Fitting a minibinder to a pRiA4b Orf3-like protein

Let us begin with a tyrosine, set among acidic residues in a loop of our target, a plasmid pRiA4b Orf3-like domain-containing protein from Betaproteobacteria.

Here is the target: MATSVNSVFVFKVALKHQKRIWRKIAIRGDQTLATLHNAIFVAFDRDDHHLYSFYFSSRPTSTSRNRLAGALRYGCPYSETDDRADITRVDSLPLNLKGRFEYLFDYGDEWWHEITLEEIHPPQKDVKYPLVIASGGDSPAQYPDAEDF

And here is the starting binder, 73 residues long: LSEKKKEVLKKLIEIVGAKNKDELLDMMGPFSVEEILNIGNKYAEEELLKKFKRNGVSDEKLEEIKKLYKELR

The two are predicted to dock like this:
């Protein structure tokens, strides 16, 4: 259920396969999933842009590919079959407090993230959103196989 | 699917060495059939080729796939 105007949503974004690595991102409800994508991209120190999608499934903590069947999917405007992340507001999502969904970055390397809506609160005066408000663990390199010894 | 797209799908299955359509889809992970066959976006094609290569498709066969995608456009 969407909250009232001017709400800030706090998302904990964790790497699905390394859950000790996470970022908490505060974003306004009237900002888009594309804005959230960019905040995650920056928060995990990524350098090269790739395709991305958000998935709202019934089993967001599962590793089974079957979980994606029938899931609501929002993605880049280049995907003809997806709802568009760049026009989908955070406050329009089918998401309750403590609800979970997924973010996929890079369809080739498949960086999966689990995202939990942890808080909804009013915006703070003179604070610009989105904003990283807490972090756990160091970000892995975007291309770990390309690193020298 | 159009007849041309069905032909392209059959050729893709052969080129990558997949048993059938289902195995191709499993190989391609988050890509839908429509995305695998829709080459209107050069950025999407780059991601597709990267995925094929990650799954062991040789550079020679990647060039075959590029030619096939060009014919589809």
């Amino acid at each position: 259920m969407a909250t009232s105007v001017n709400s800030v949503f706090v998302f904990k974004v964790a790497l699905k396969h390394q859950k000790r690595i996470w970022r908490k991102i505060a974003i306004r409800g009237d900002q888009t999933l594309a804005t959230l994508h960019n905040a995650i991209f920056v928060a995990f120190d990524r350098d090269d842009h790739h395709l991305y999608s958000f998935y709202f499934s019934s089993r967001p903590t599962s590793t089974s590919r079957n979980r994606l069947a029938g899931a609501l999917r929002y993605g880049c405007p280049y995907s003809e079959t997806d709802d568009r992340a760049d026009i989908t507001r955070v406050d329009s999502l089918p998401l309750n407090l403590k609800g979970r969904f997924e973010y996929l970055f890079d369809y080739g390397d498949e960086w999966w993230h689990e995202i939990t809506l942890e808080e909804i609160h009013p915006p703070q005066k003179d604070v610009k959103y989105p904003l990283v408000i807490a972090s756990g663990g160091d970000s892995p390199a975007q291309y770990p196989d390309a690193e020298d010894f | 699917l159009s007849e041309k797209k069905k032909e392209v799908l059959k050729k893709l299955i052969e080129i990558v060495g997949a048993k059938n359509k289902d195995e191709l889809l499993d190989m391609m992970g988050p890509f839908s059939v429509e995305e695998i066959l829709n080459i209107g976006n050069k950025y999407a094609e780059e991601e597709l080729l990267k995925k094929f290569k990650r799954n062991g498709v040789s550079d020679e066969k990647l060039e075959e796939i590029k030619k096939l995608y060009k014919e589809l456009r």

Every structure and every effect on binding that follows was computed, not measured.

That tyrosine, target Tyr107, lay against Pro30 and Phe31 in a binder loop. From the binder's fourth helix, Lys50, Lys51 and Arg54 reached the target's acidic Asp106, Asp109 and Glu110, while Glu35 in its third helix paired with target Arg73. Each candidate was made from the best design so far.

The first candidate, A44Y/K51F, was predicted to underperform the start. In the fourth helix, Ala44 had grazed target Leu51, while Lys51 had formed a salt bridge with target Glu110 and hydrogen-bonded to the nearby backbone. Phenylalanine can do neither, which may explain the decline, but no reliable pose emerged to confirm it.

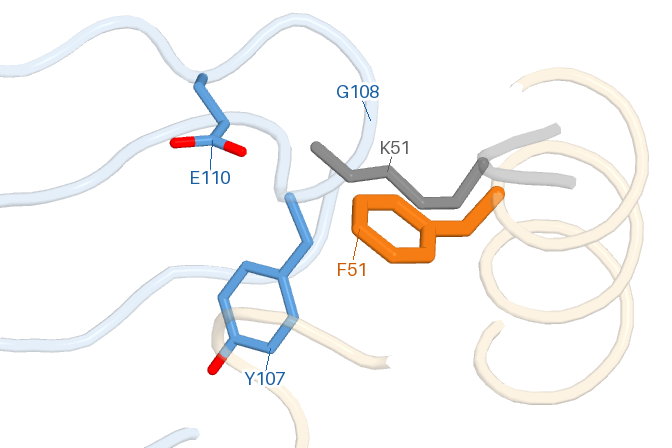
K51F beside target Tyr107, Gly108 and Glu110, with the old side chain gray, the new one orange and target residues blue. Throughout, dashed lines are the polar contacts of just the one model drawn; some don't hold up in repeat predictions, and the text doesn't count them.

After G29F/E47D, the modelled binder held on more tightly than the start did. Its loop glycine, with no side chain to offer, became a phenylalanine resting against target Arg65, Leu68 and Trp112. In the fourth helix, Asp47 kept the glutamate's hydrogen bonds to target His50 and the Leu51 backbone. Covering hydrophobic surface seemed the likelier benefit, although the substitutions were not separated. Both were carried forward.

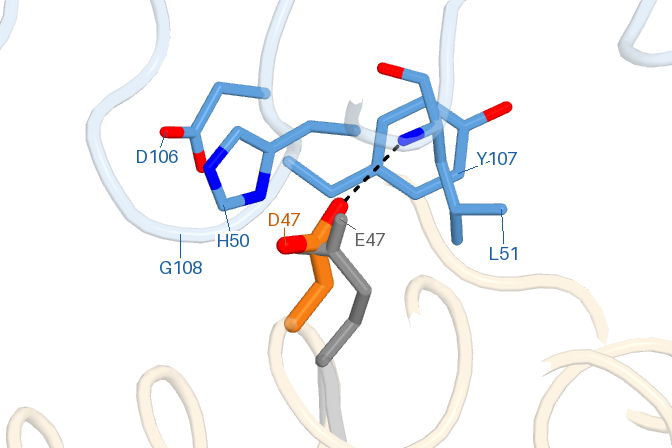
E47D beside target His50, Leu51 and Asp106.

The computed interface after E35N/D47Y was far less stable than that of the best design so far. The binder could no longer be placed with confidence. Both acids had served as polar anchors, Glu35 at target Arg73 and Asp47 at target His50, and losing either could have been costly.

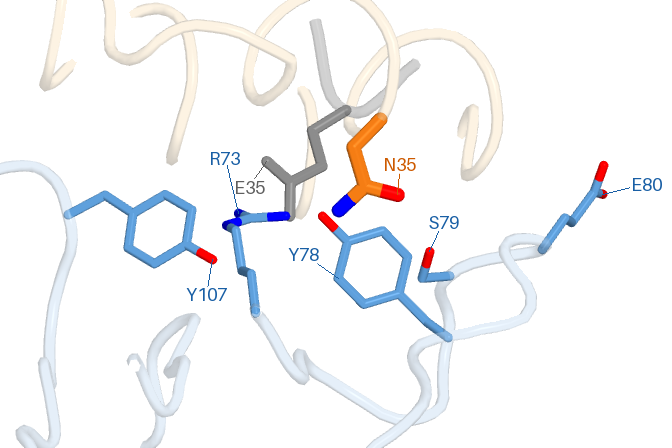
E35N, laid onto the earlier pose, near target Arg73, Tyr78 and Tyr107.

One would have expected the next candidate, S32Q, to bind more tightly than the best design so far. The loop serine had made no lasting contact, whereas the longer glutamine lay against target Arg73. This substitution came alone, so it earned the credit, probably through its extra reach, and it stayed.

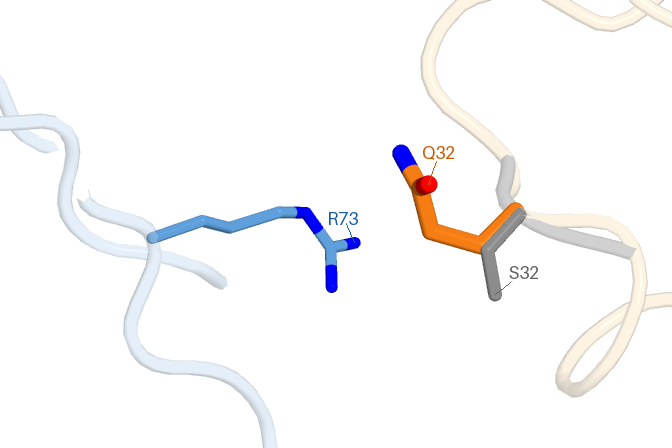
S32Q beside target Arg73.

The set Y43M/R54K, both in the fourth helix, was predicted to outperform that design. Tyr43 had only brushed target His49, but flexible methionine settled against target His49, His50 and Tyr78. Lys54 preserved the salt bridge to target Asp109 and added a hydrogen bond to the backbone of target Gly108. Both were kept.

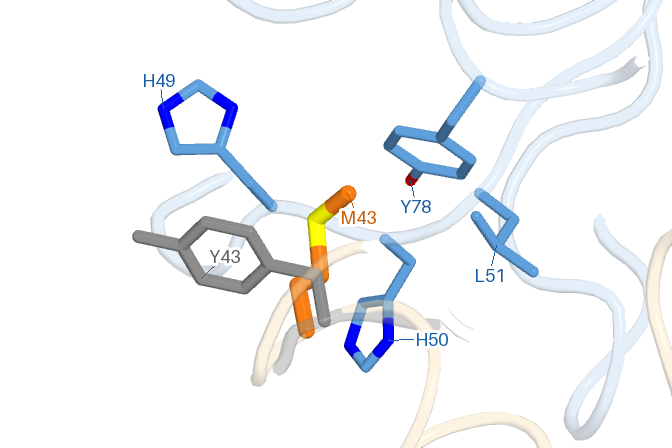
Y43M among target His49, His50, Leu51 and Tyr78.

After D26W/E34R, the binder was predicted to hold on far more loosely. Asp26, in the second helix, had formed a salt bridge with target Arg65, while Glu34, in the third, had no steady partner. With no trustworthy pose, the cause remained open.

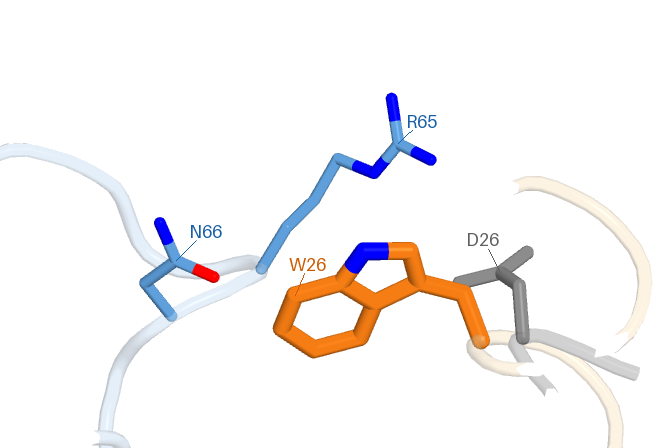
D26W near target Arg65 and Asn66.

With D26F/E35K/N38H/M43Y, the modelled interface was much less stable. Binder Lys35 found target Asp82, but put a positive charge beside its former partner, target Arg73. Phe26 gave up the salt bridge to target Arg65, His38 the hydrogen bond to target Glu80, and Tyr43 the contact with target Tyr78. The charge reversal was one suspect among several.

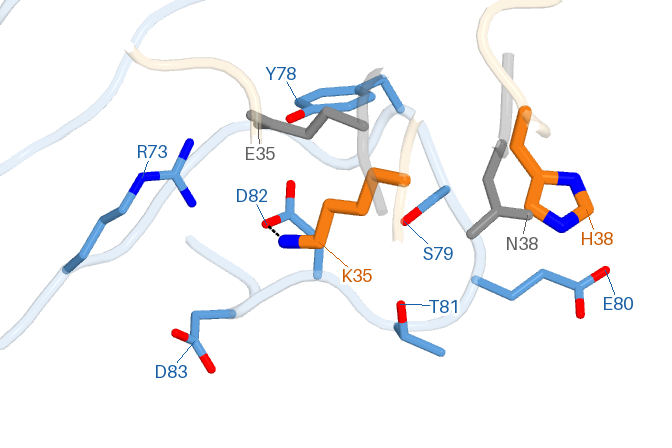
E35K and N38H near target Arg73, Tyr78, Glu80 and Asp82.

One would have expected D26W/A44Q to bind about as tightly as the best design so far. Trp26 traded the salt bridge for packing against target Arg65, keeping its backbone hydrogen bond, and Gln44 reached target Leu51. Hydrogen bonds from binder Glu35 and Lys54 disappeared, so gains and losses may have cancelled. The pair was not adopted, but tryptophan was evidently tolerable here, which cast suspicion on E34R in the earlier pairing.

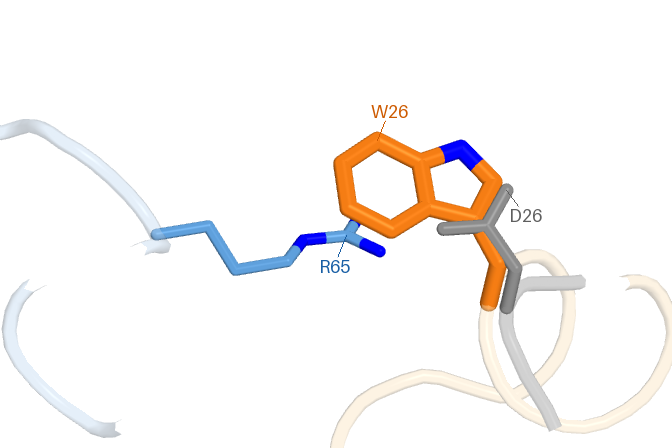
D26W beside target Arg65.

The candidate D26K/K50I underperformed the best design so far by a wide predicted margin. Binder Lys50 had bridged target Asp106 and Asp109, which isoleucine cannot do, and Lys26 lost touch with the similarly charged target Arg65. Removing charge pairs at two separate places probably did the damage.

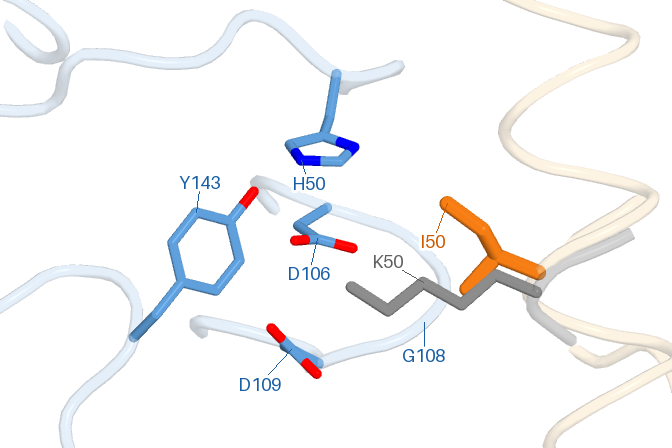
K50I near target His50, Asp106 and Asp109.

After E14K/F29G/Q32D/M43Y, the modelled hold on the target was far looser. Returning to glycine stripped away the binder's packing against target Arg65, Leu68 and Trp112, and Tyr43 again missed target Tyr78. A new salt bridge from Asp32 to target Arg73 apparently could not compensate. Position 14, in the first helix, made no steady contact either way.

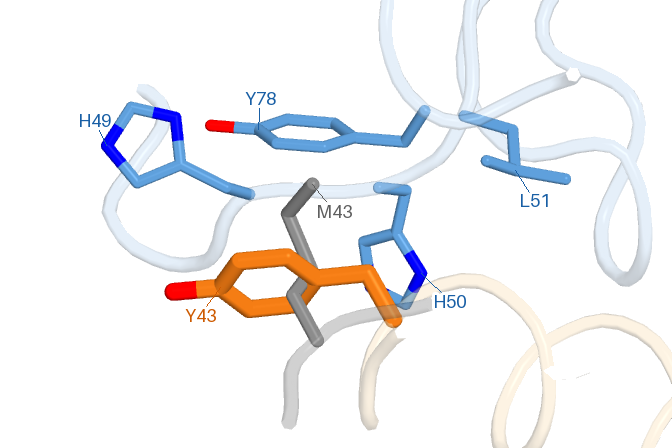
M43Y among target His49, His50, Leu51 and Tyr78.

The interface after F29H/F31Y was computed to be less stable. In the binder loop, Tyr31 touched target Leu51 and Tyr107 just as phenylalanine had. The smaller, more polar His29 kept target Arg65 but lost Leu68 and Trp112, making it the likelier cause.

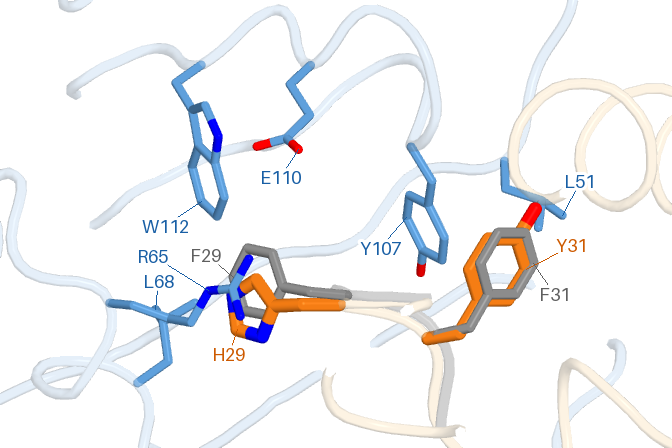
F29H and F31Y near target Leu51, Arg65, Leu68, Tyr107 and Trp112.

One would have expected F29Y/Q32D to bind more weakly than the best design so far. Tyr29 retained the ring's contacts and added target Glu110. Asp32 paired with target Arg73 but also sat near target Asp82. Repulsion between those acids, or the cost of burying a hydroxyl, might have outweighed the new contacts.

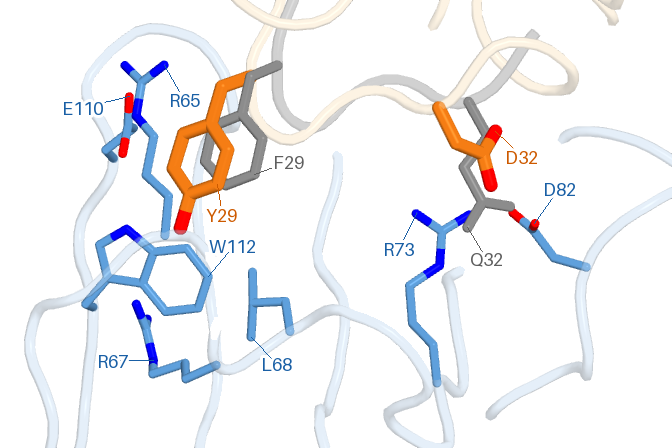
F29Y and Q32D near target Leu68, Arg73, Asp82, Glu110 and Trp112.

For E34I/N41H, the predicted standing was far below the best design so far. Binder Asn41, in a loop, had leaned on target Tyr78, and Glu34 had lacked a regular partner. No dependable pose was found, and those modest contacts did not explain so large a fall.

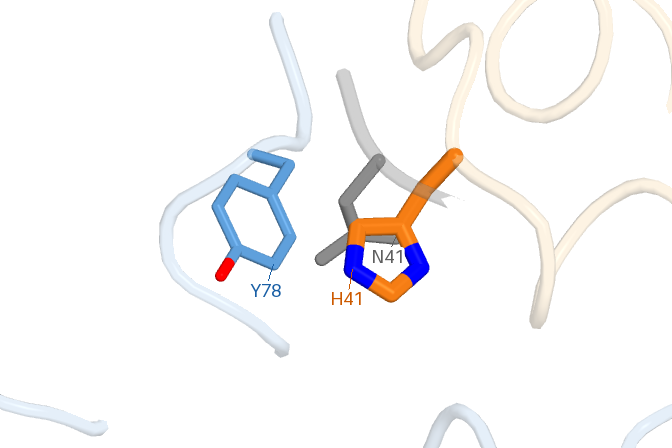
N41H beside target Tyr78.

After F29L/E34A, the binder was expected to hold on much more loosely. Leucine, though hydrophobic, reached only target Arg65, and binder Asp26 lost its bonds to that same arginine. Ala34 stayed out of contact. Perhaps position 29 needed a broad ring, but notice that every candidate replacing Glu34 had also fared badly.

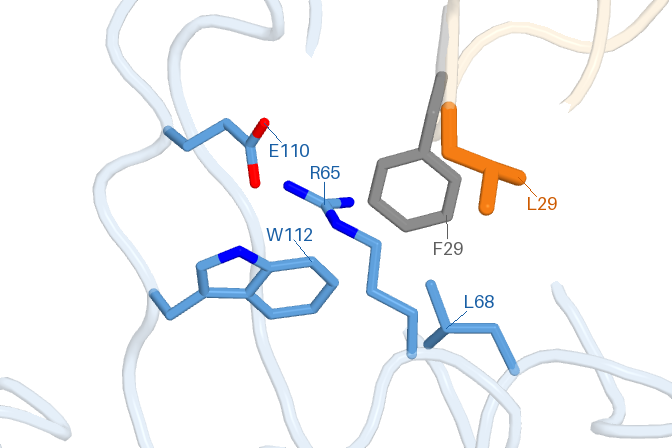
F29L near target Arg65, Leu68, Glu110 and Trp112.

The predicted interface after K21E/M43Y was less stable. Position 21, in the second helix, had no lasting target contact before or after, while Tyr43 once more lost target Tyr78. This was the clearest suggestion that a flexible chain suited the spot better than a rigid ring, though an effect of the charge reversal could not be excluded.

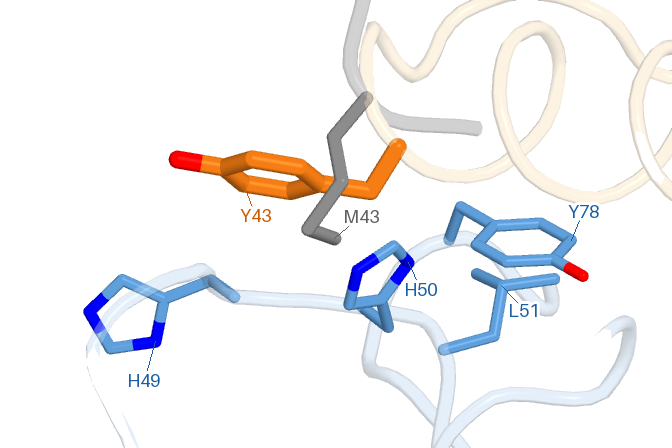
M43Y beside target His49, His50, Leu51 and Tyr78.

One would have expected D26W/V33E/N41S/A44Q to bind more tightly than the best design so far. Trp26 lay against target Arg65, a pairing that suits an aromatic ring and a cation. Ser41 let go of target Tyr78, which now met binder Gln44 and hydrogen-bonded to binder Glu35. Since D26W/A44Q alone had made little difference, V33E or N41S presumably tipped the balance, and indirectly, as neither new residue held a steady contact. All four were carried forward.

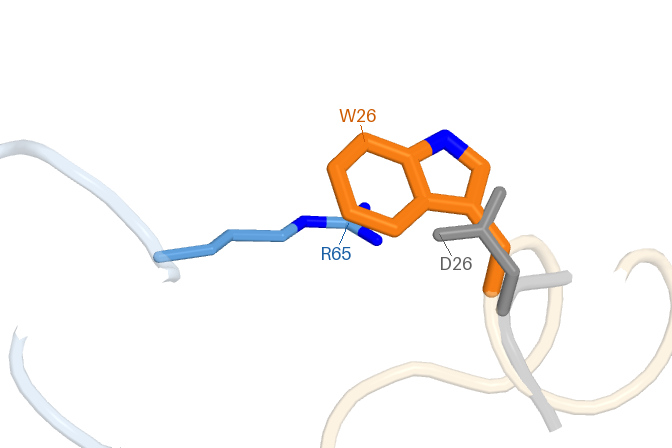
D26W next to target Arg65.

The set F29L/F31M/D47S/K51V was predicted to underperform that design badly, and gave no credible pose. It removed both aromatic rings from the binder loop, the acid that bonded to target His50, and the lysine paired with target Glu110. With so much gone, no single substitution could be blamed.

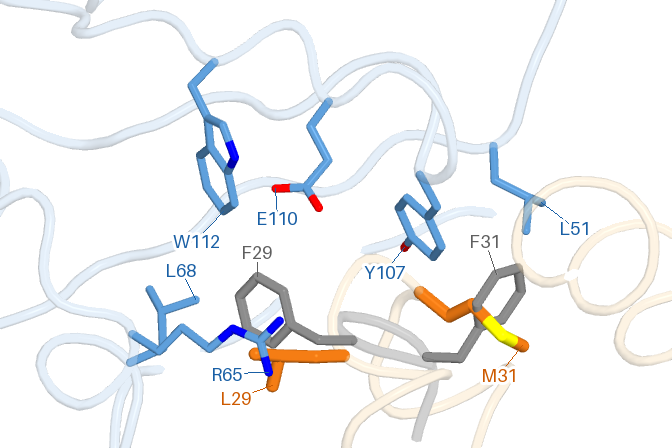
F29L and F31M, laid onto the earlier pose, near target Leu51, Leu68, Tyr107 and Trp112.

The best design overall therefore carried D26W/G29F/S32Q/V33E/N41S/Y43M/A44Q/E47D/R54K. Its interface was confidently modelled, and its predicted binding was far better than the start's.

Here is its sequence: LSEKKKEVLKKLIEIVGAKNKDELLWMMFPFQEEEILNIGSKMQEEDLLKKFKKNGVSDEKLEEIKKLYKELR

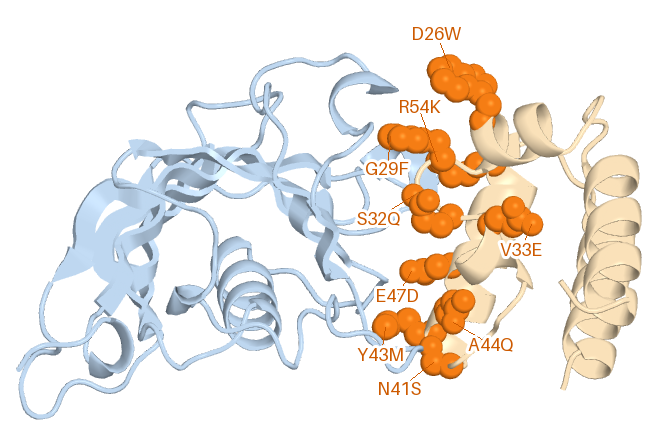
The final complex, with the target pale blue, the binder pale orange and side chains that differ from the start as orange spheres.

So what did this target want from a binder? The predictions favored a hydrophobic loop, with Phe29 against target Leu68 and Trp112, and Pro30 and Phe31 around target Tyr107. They favored glutamine at 32 and an acid at 35 for target Arg73, flexible methionine at 43 and an acid at 47 for target His50, and lysines at binder positions 50, 51 and 54 facing the target's acidic loop. Position 26 could meet target Arg65 with either aspartate or tryptophan, the latter accompanied by glutamine at 44.

The predictions went against candidates that put a smaller or more polar residue at 29, aspartate at 32 or tyrosine back at 43, and against those that removed the charged anchors at 35, 47, 50 or 51. They also favored leaving binder Glu34 alone, for reasons the contacts did not reveal. Each of these cautions came from combined substitutions, so each remained an inference.